# Tuning a minibinder against a barstar family protein

The target, a barstar family protein from Enterobacterales (possibly one domain of it): MIFKFYEKYPSLDISQVFCARIDPEIRLSSELLKSFYYLLWFPGYFGFNWDALNDCLCDLSWIDSKKIVIIHEKLPELLDGEKVIYLDILSHAVLSWQDDNALDFEVYFKQEDKQQIEELLTLAKRNEESKG

The starting design, a 76-residue minibinder: GKKYPIARNVGKDTKYFIEILKVVVDGKELEVDPEGNLVPFNFSTKEETEEIAKELAEEFKEHGIEVEAQVRENVQ

## The site

The site centres on the target's helical K34, Y37 and Y38 and its loop residue W41. The binder covers them with V23 and V25 from its first strand, L56, E59, F60 and H63 from its helix, and I65 from its second strand. Binder loops reach outward to target F18 and a charged rim of target R21, D23 and E31.

All structures and binding effects here come from computation rather than experiment. Each round mutates the best design so far. Residues belong to the binder unless marked as the target's.

## The helix and flanking loops

Round 1 makes E59Y+F60A in the helix, where E59 hydrogen-bonds to target Y37 and F60 rests against target Y37, Y38 and W41. The pair is predicted to diminish binding sharply. The variant cannot be placed reliably on the target. Losing either the hydrogen bond or the large nonpolar side chain could be responsible.

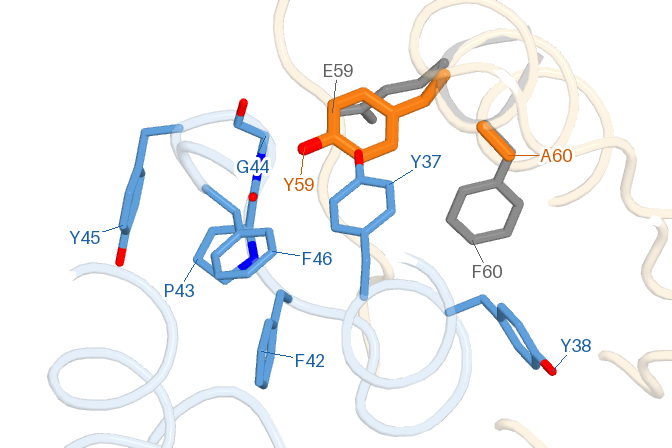
E59Y+F60A overlaid on the earlier pose near target Y37 and Y38, with old side chains gray, new ones orange and target residues blue. These views use one predicted model apiece and draw its polar contacts as dashes; only those that persist from model to model count as bonds in the text.

Round 2 tries E35A on a loop glutamate lying against target I14. Predicted binding is about unchanged. Alanine only grazes that isoleucine, which suggests the contact matters little. E35 stays.

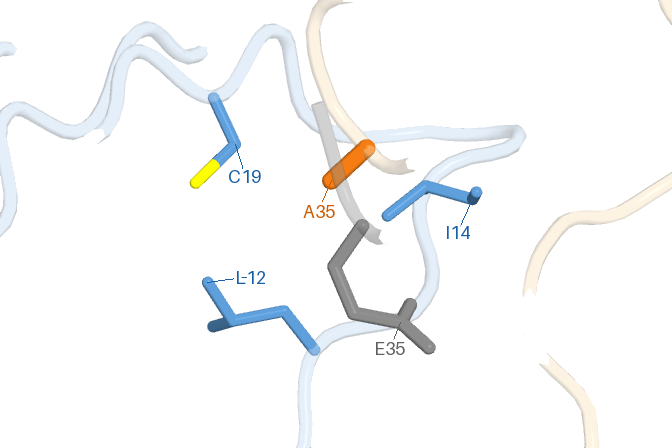
E35A beside target L12, I14 and C19.

In round 3, E59N alone replaces the helix's hydrogen-bond partner for target Y37. The variant is far inferior by the score and has no dependable pose. Asparagine is polar but shorter and uncharged, so glutamate's reach or charge may matter.

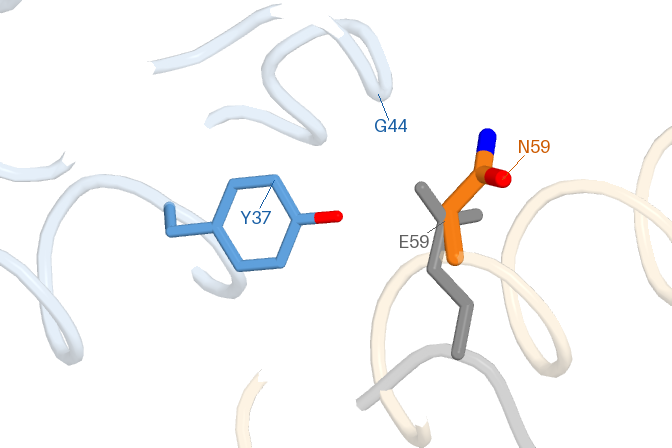
E59N with target Y37 and G44.

Round 4 combines K28A+E59L. Loop residue K28 forms a salt bridge with target E31 and a hydrogen bond to the backbone of target E25, while E59 bonds to target Y37. The modelled interface deteriorates badly, leaving the binder's position uncertain. Neither new side chain can make those polar interactions, a plausible cause, though their shares cannot be separated.

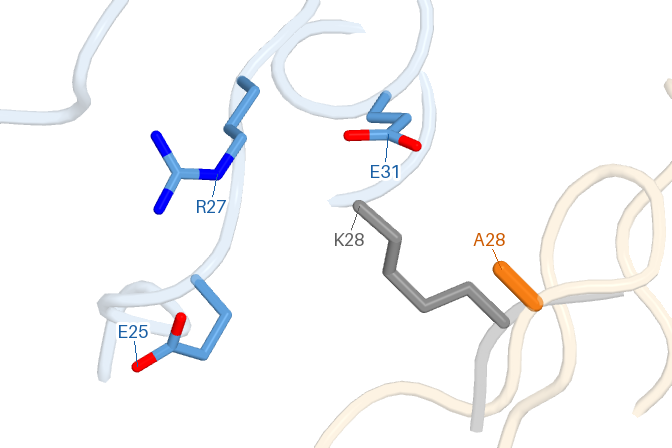
K28A near target E25, R27 and E31.

Round 5, L38I+E59Y, changes a loop leucine with no lasting target contact and the glutamate bonded to target Y37. This is a much poorer predicted binder, with no clear placement. Every replacement of E59 so far has accompanied a large drop, which casts suspicion on that position, although L38I is not tested alone.

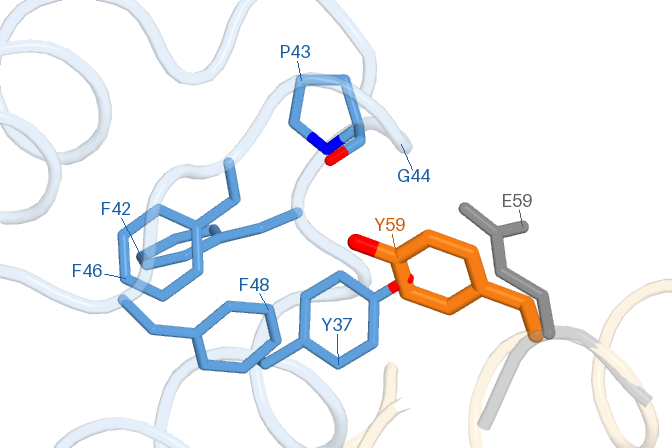
E59Y superimposed on the earlier pose, among target Y37, F42, P43 and G44.

Round 6 introduces L30I+G36M at loop positions: L30 leans on target D23, and G36 just brushes target C19. The variant is inferior by the score, and its pose is too uncertain to read contacts from. A branched isoleucine or the loss of glycine's flexibility might disturb the loop.

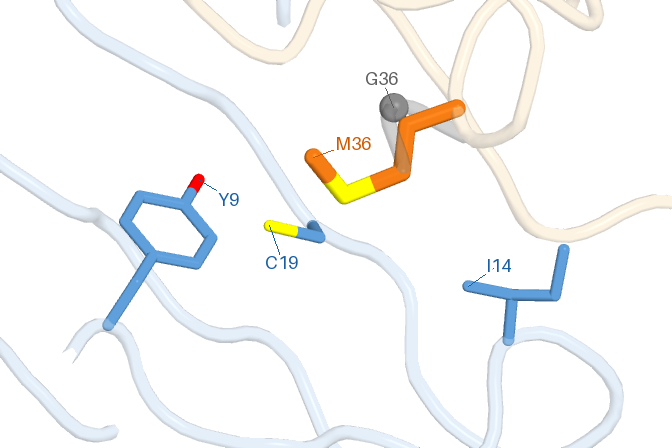
G36M laid onto the earlier pose, near target Y9, I14 and C19.

Round 7 puts a positive charge in place of the leucine against target D23, with L30R. The score stays roughly level, and L30 is retained. Arginine forms salt bridges with target D23 and E31, but K28 loses its hydrogen bond to target E25 and its packing against target E31, and N9 loses its bond to target S65. The gains and losses may cancel.

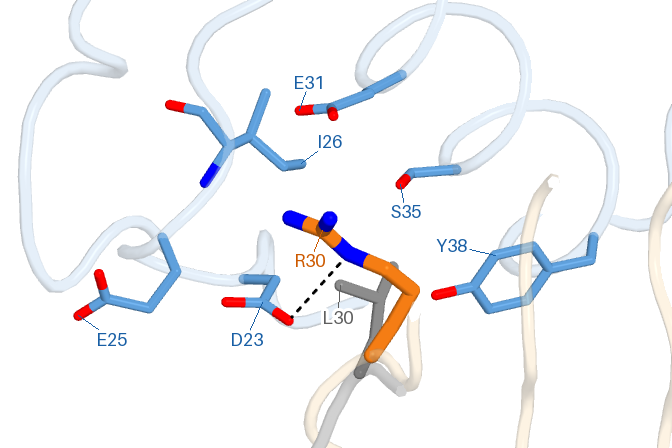
L30R with target D23, E25 and E31.

## The strand and helix over the aromatic patch

Round 8 makes I18V+F60E. I18, in the first strand, has no persistent target contact, whereas F60 covers target Y37, Y38 and W41. The result is a far poorer predicted binder that lacks a trustworthy pose. Burying a carboxylate among aromatic rings is the likelier problem, but I18V may contribute.

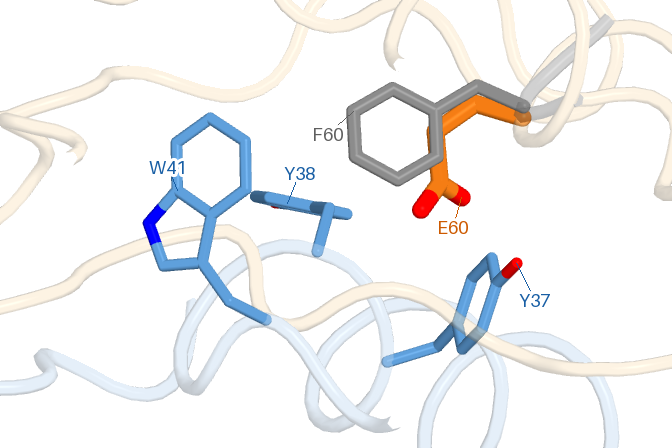
F60E overlaid on the earlier pose, facing target Y37, Y38 and W41.

In round 9, V25I adds one carbon to the strand residue touching target K34. The mutation is predicted to boost binding and is carried forward. Isoleucine reaches target S35 as well; elsewhere, I6 meets target W41 and N9 loses its bond to target S65. The slightly longer aliphatic side chain probably fills the space along the target helix better.

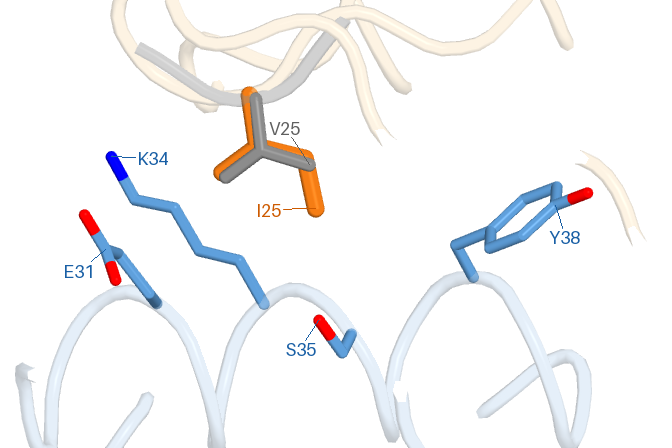
V25I against target E31, K34, S35 and Y38.

Round 10 tests Y4W+F60M. Loop residue Y4 skims target W41 and W62, and F60 sits on the aromatic patch. The modelled interface improves, and both mutations join the best design so far. M60 keeps target Y37, Y38 and W41 as partners, while W4 only grazes target W41. I6 shifts from target W41 to target D64, A7 gains packing with target F18 and a backbone hydrogen bond with target W62, and E35 leaves target I14. Flexible methionine may suit the rings, or the N-terminal loop may settle better; neither mutation can be credited alone.

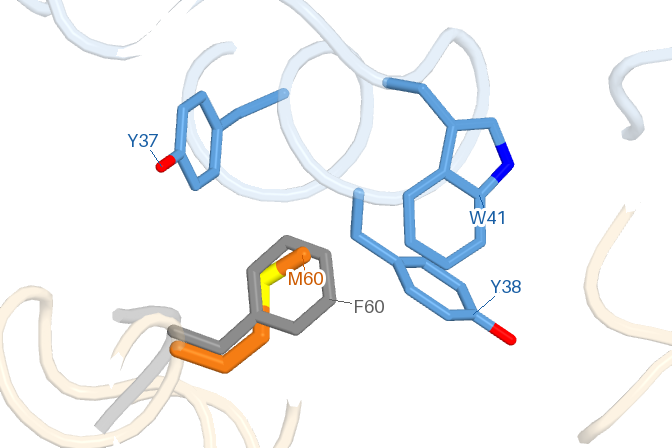
F60M among target Y37, Y38 and W41.

Round 11, I25F, enlarges the strand residue now touching target E31, K34 and S35. It is predicted to diminish binding greatly, and no reliable pose emerges. A rigid ring is probably too bulky for a space that accepts valine and isoleucine.

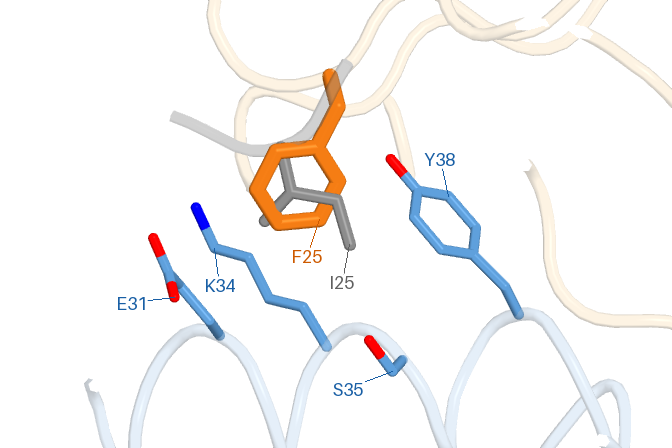
I25F beside target E31, K34, S35 and Y38.

Round 12 trims the strand valine resting on target Y38, with V23A. The variant is far inferior by the score. Alanine still touches the tyrosine, while A7 loses contact with target F18. Valine's extra methyl groups likely give a snugger fit, so keeping a contact need not mean keeping its value.

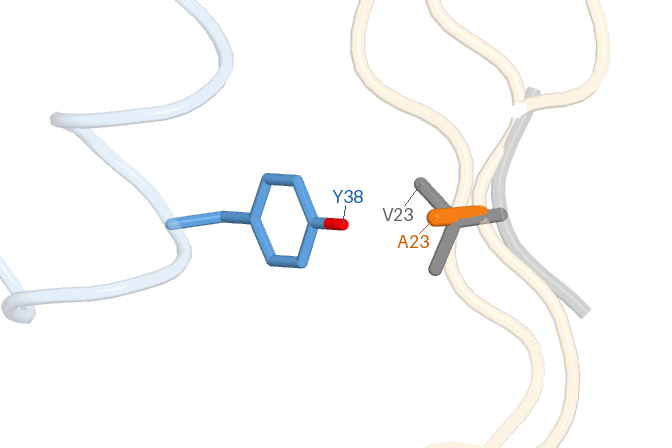
V23A next to target Y38.

Round 13 pairs D13S+H63K. Loop residue D13 has no regular target partner; H63, in the helix, lies against target Y37 and F48 and hydrogen-bonds through its backbone to target K34. The modelled interface deteriorates severely. K63 preserves those contacts and adds a bond to the backbone of target G44, S13 remains unengaged, and N9 loses bonds to the backbone of target I14 and V17. The contacts offer no clear explanation, though histidine's ring may suit its aromatic neighbours better.

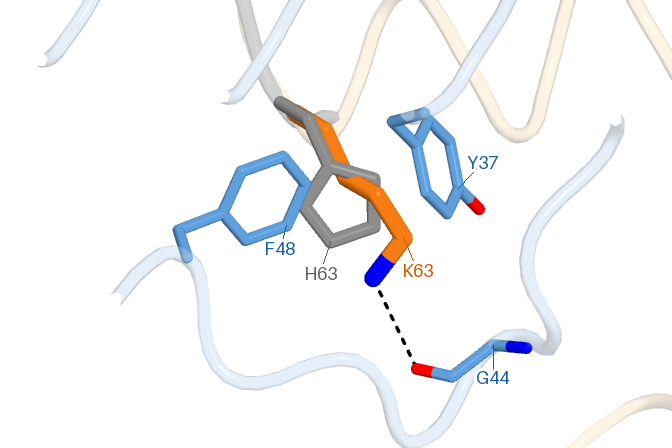
H63K with target Y37, G44 and F48.

## The loops around target F18 and R21

Round 14 applies N9L+E31H. N9 hydrogen-bonds to the backbone of target I14 and V17 and touches target S15. The binder's E31 forms a salt bridge with target R21 and a backbone bond to target D23, whose like charge is close by. The variant is about as good a predicted binder and is not adopted. L9 lies along target S15 through F18, H31 keeps only the backbone bond, and E35 regains target I14. Added packing and relieved repulsion may offset the lost polar interactions.

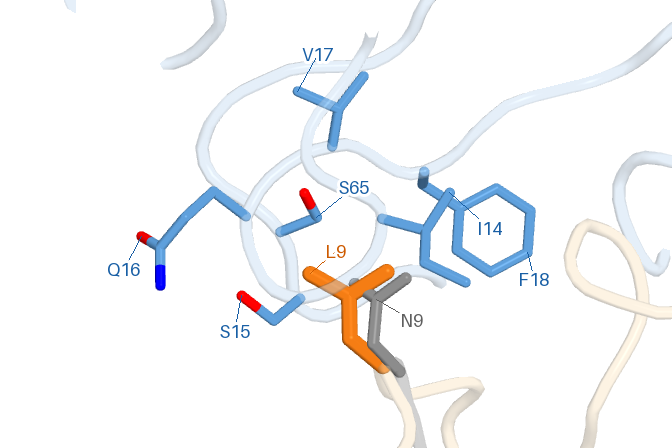
N9L alongside target I14 through F18 and target S65.

Round 15 makes P40K, replacing a loop proline in contact with target F18 and W41. The score hardly moves, so proline remains. Lysine only brushes target F18, and V39 loses target W41, suggesting that this packing is dispensable.

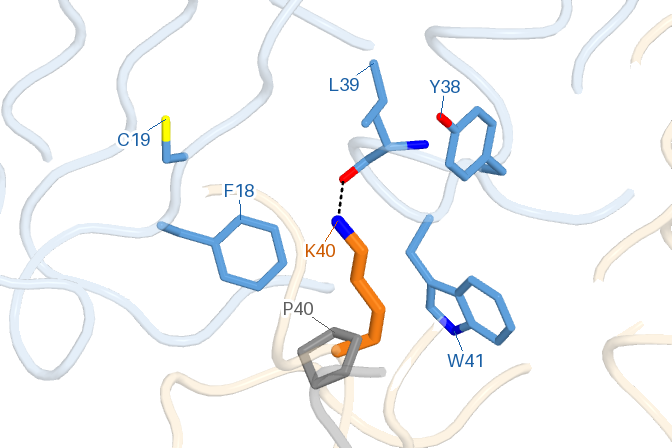
P40K near target F18, C19 and W41.

Round 16 tries P40S on that same proline against target F18 and W41. The variant is superior by the score and becomes the best design so far. Serine has no stable target contact, but N9 and V39 both gain packing against target F18. The benefit seems indirect: a small residue may let the loop settle in a way that neither rigid proline nor long lysine allows.

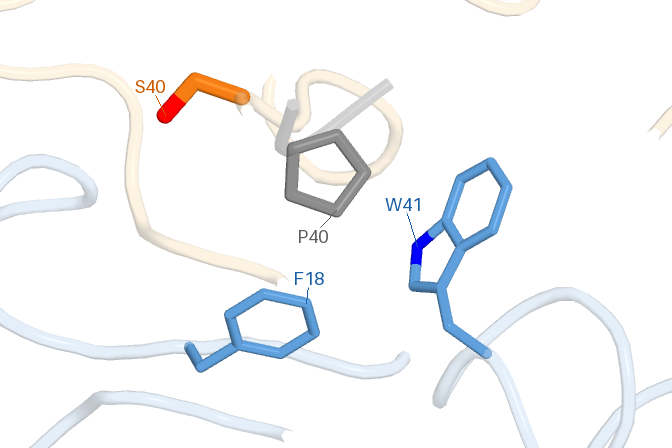
P40S with target F18 and W41.

## The target helix and its charged rim

Round 17 combines V23A+E59R, changing the strand contact with target Y38 and the helix's hydrogen bond to target Y37. This is a poorer predicted binder. A23 still touches target Y38, now joined by V67. R59 bonds to target Y37 and the backbone of target F42, and lies against target Y37 and G44. V23A is the likely burden, given round 12. The drop is milder here, but the parent design differs, so a benefit from arginine is unproven.

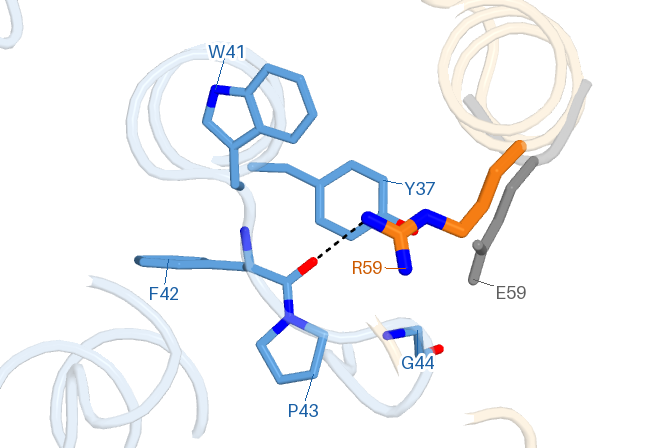
E59R among target Y37, F42 and G44.

Round 18 makes I25Q+G36E, where strand residue I25 meets target K34 and S35 and loop residue G36 lightly touches target C19. The pair is predicted to diminish binding steeply, and the binder's placement becomes uncertain. Polar glutamine may replace isoleucine's packing poorly, or the loop may need its glycine.

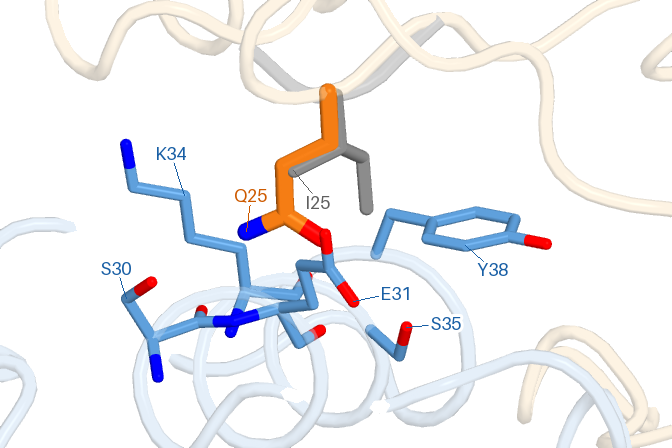
I25Q superimposed on the earlier pose, near target E31, K34, S35 and Y38.

Round 19 introduces two loop mutations, K28R+G64Q. K28 pairs with target E31 and bonds to the backbone of target E25, but sits near the positive target R27; G64 grazes target K34. The modelled interface improves, and both are kept. R28 retains the salt bridge, rests against target E25 instead of bonding to it, and no longer has the close like-charge approach. Q64 still only skims target K34. Arginine may position its charge better, though neither mutation is isolated.

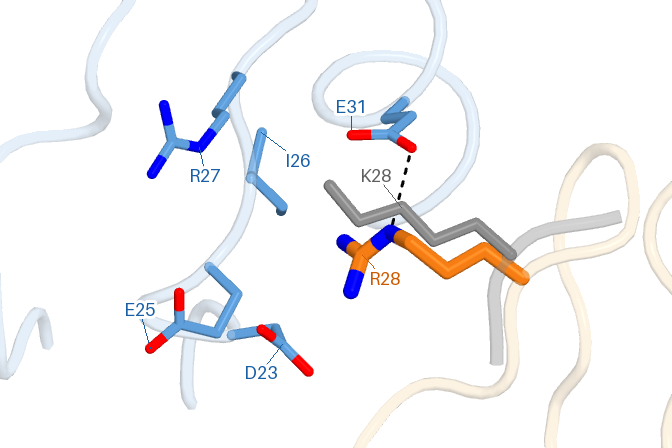
K28R beside target E25, R27 and E31.

## The whole interface

The overall best design carries Y4W+V25I+K28R+P40S+F60M+G64Q. It is a far better predicted binder than the start, and its interface is modelled with confidence.

Its sequence: GKKWPIARNVGKDTKYFIEILKVVIDGRELEVDPEGNLVSFNFSTKEETEEIAKELAEEMKEHQIEVEAQVRENVQ

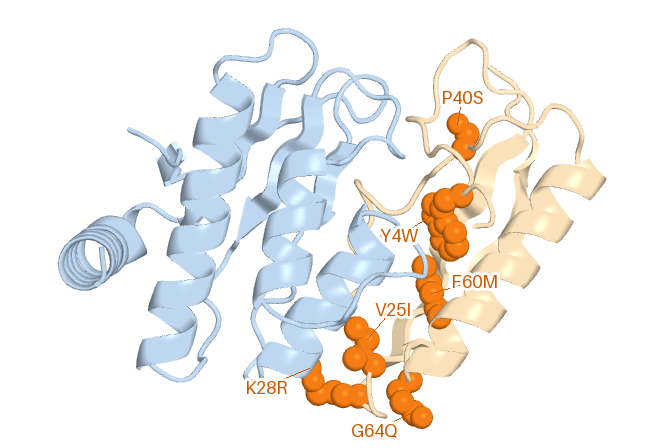
The final complex, with the target pale blue, the binder pale orange and side chains that differ from the start as orange spheres.

The predictions favor well-fitted nonpolar cover over the target helix and aromatic patch. That means valine at 23 against target Y38, isoleucine at 25 along target K34 and S35, and a large hydrophobic residue at 60, methionine or phenylalanine, over target Y37, Y38 and W41. Beside these, they favor keeping H63 and a long polar side chain at 59 that can bond to target Y37, with glutamate the best supported.

At the rim, the favored design matches charges: R28 with target E31, D26 with target K34, its own E31 with target R21, and R8 with target D64. Its N-terminal loop lies along target W62 and D64, and a small serine at 40 appears to help other residues reach target F18. Extra salt bridges from position 30 bring no predicted gain.

The clearest things to avoid are alanine at 23, a bulky ring at 25 and a short amide at 59. Paired mutations argue less firmly against a tiny or charged residue at 60, a polar one at 25, lysine at 63 and replacing G36.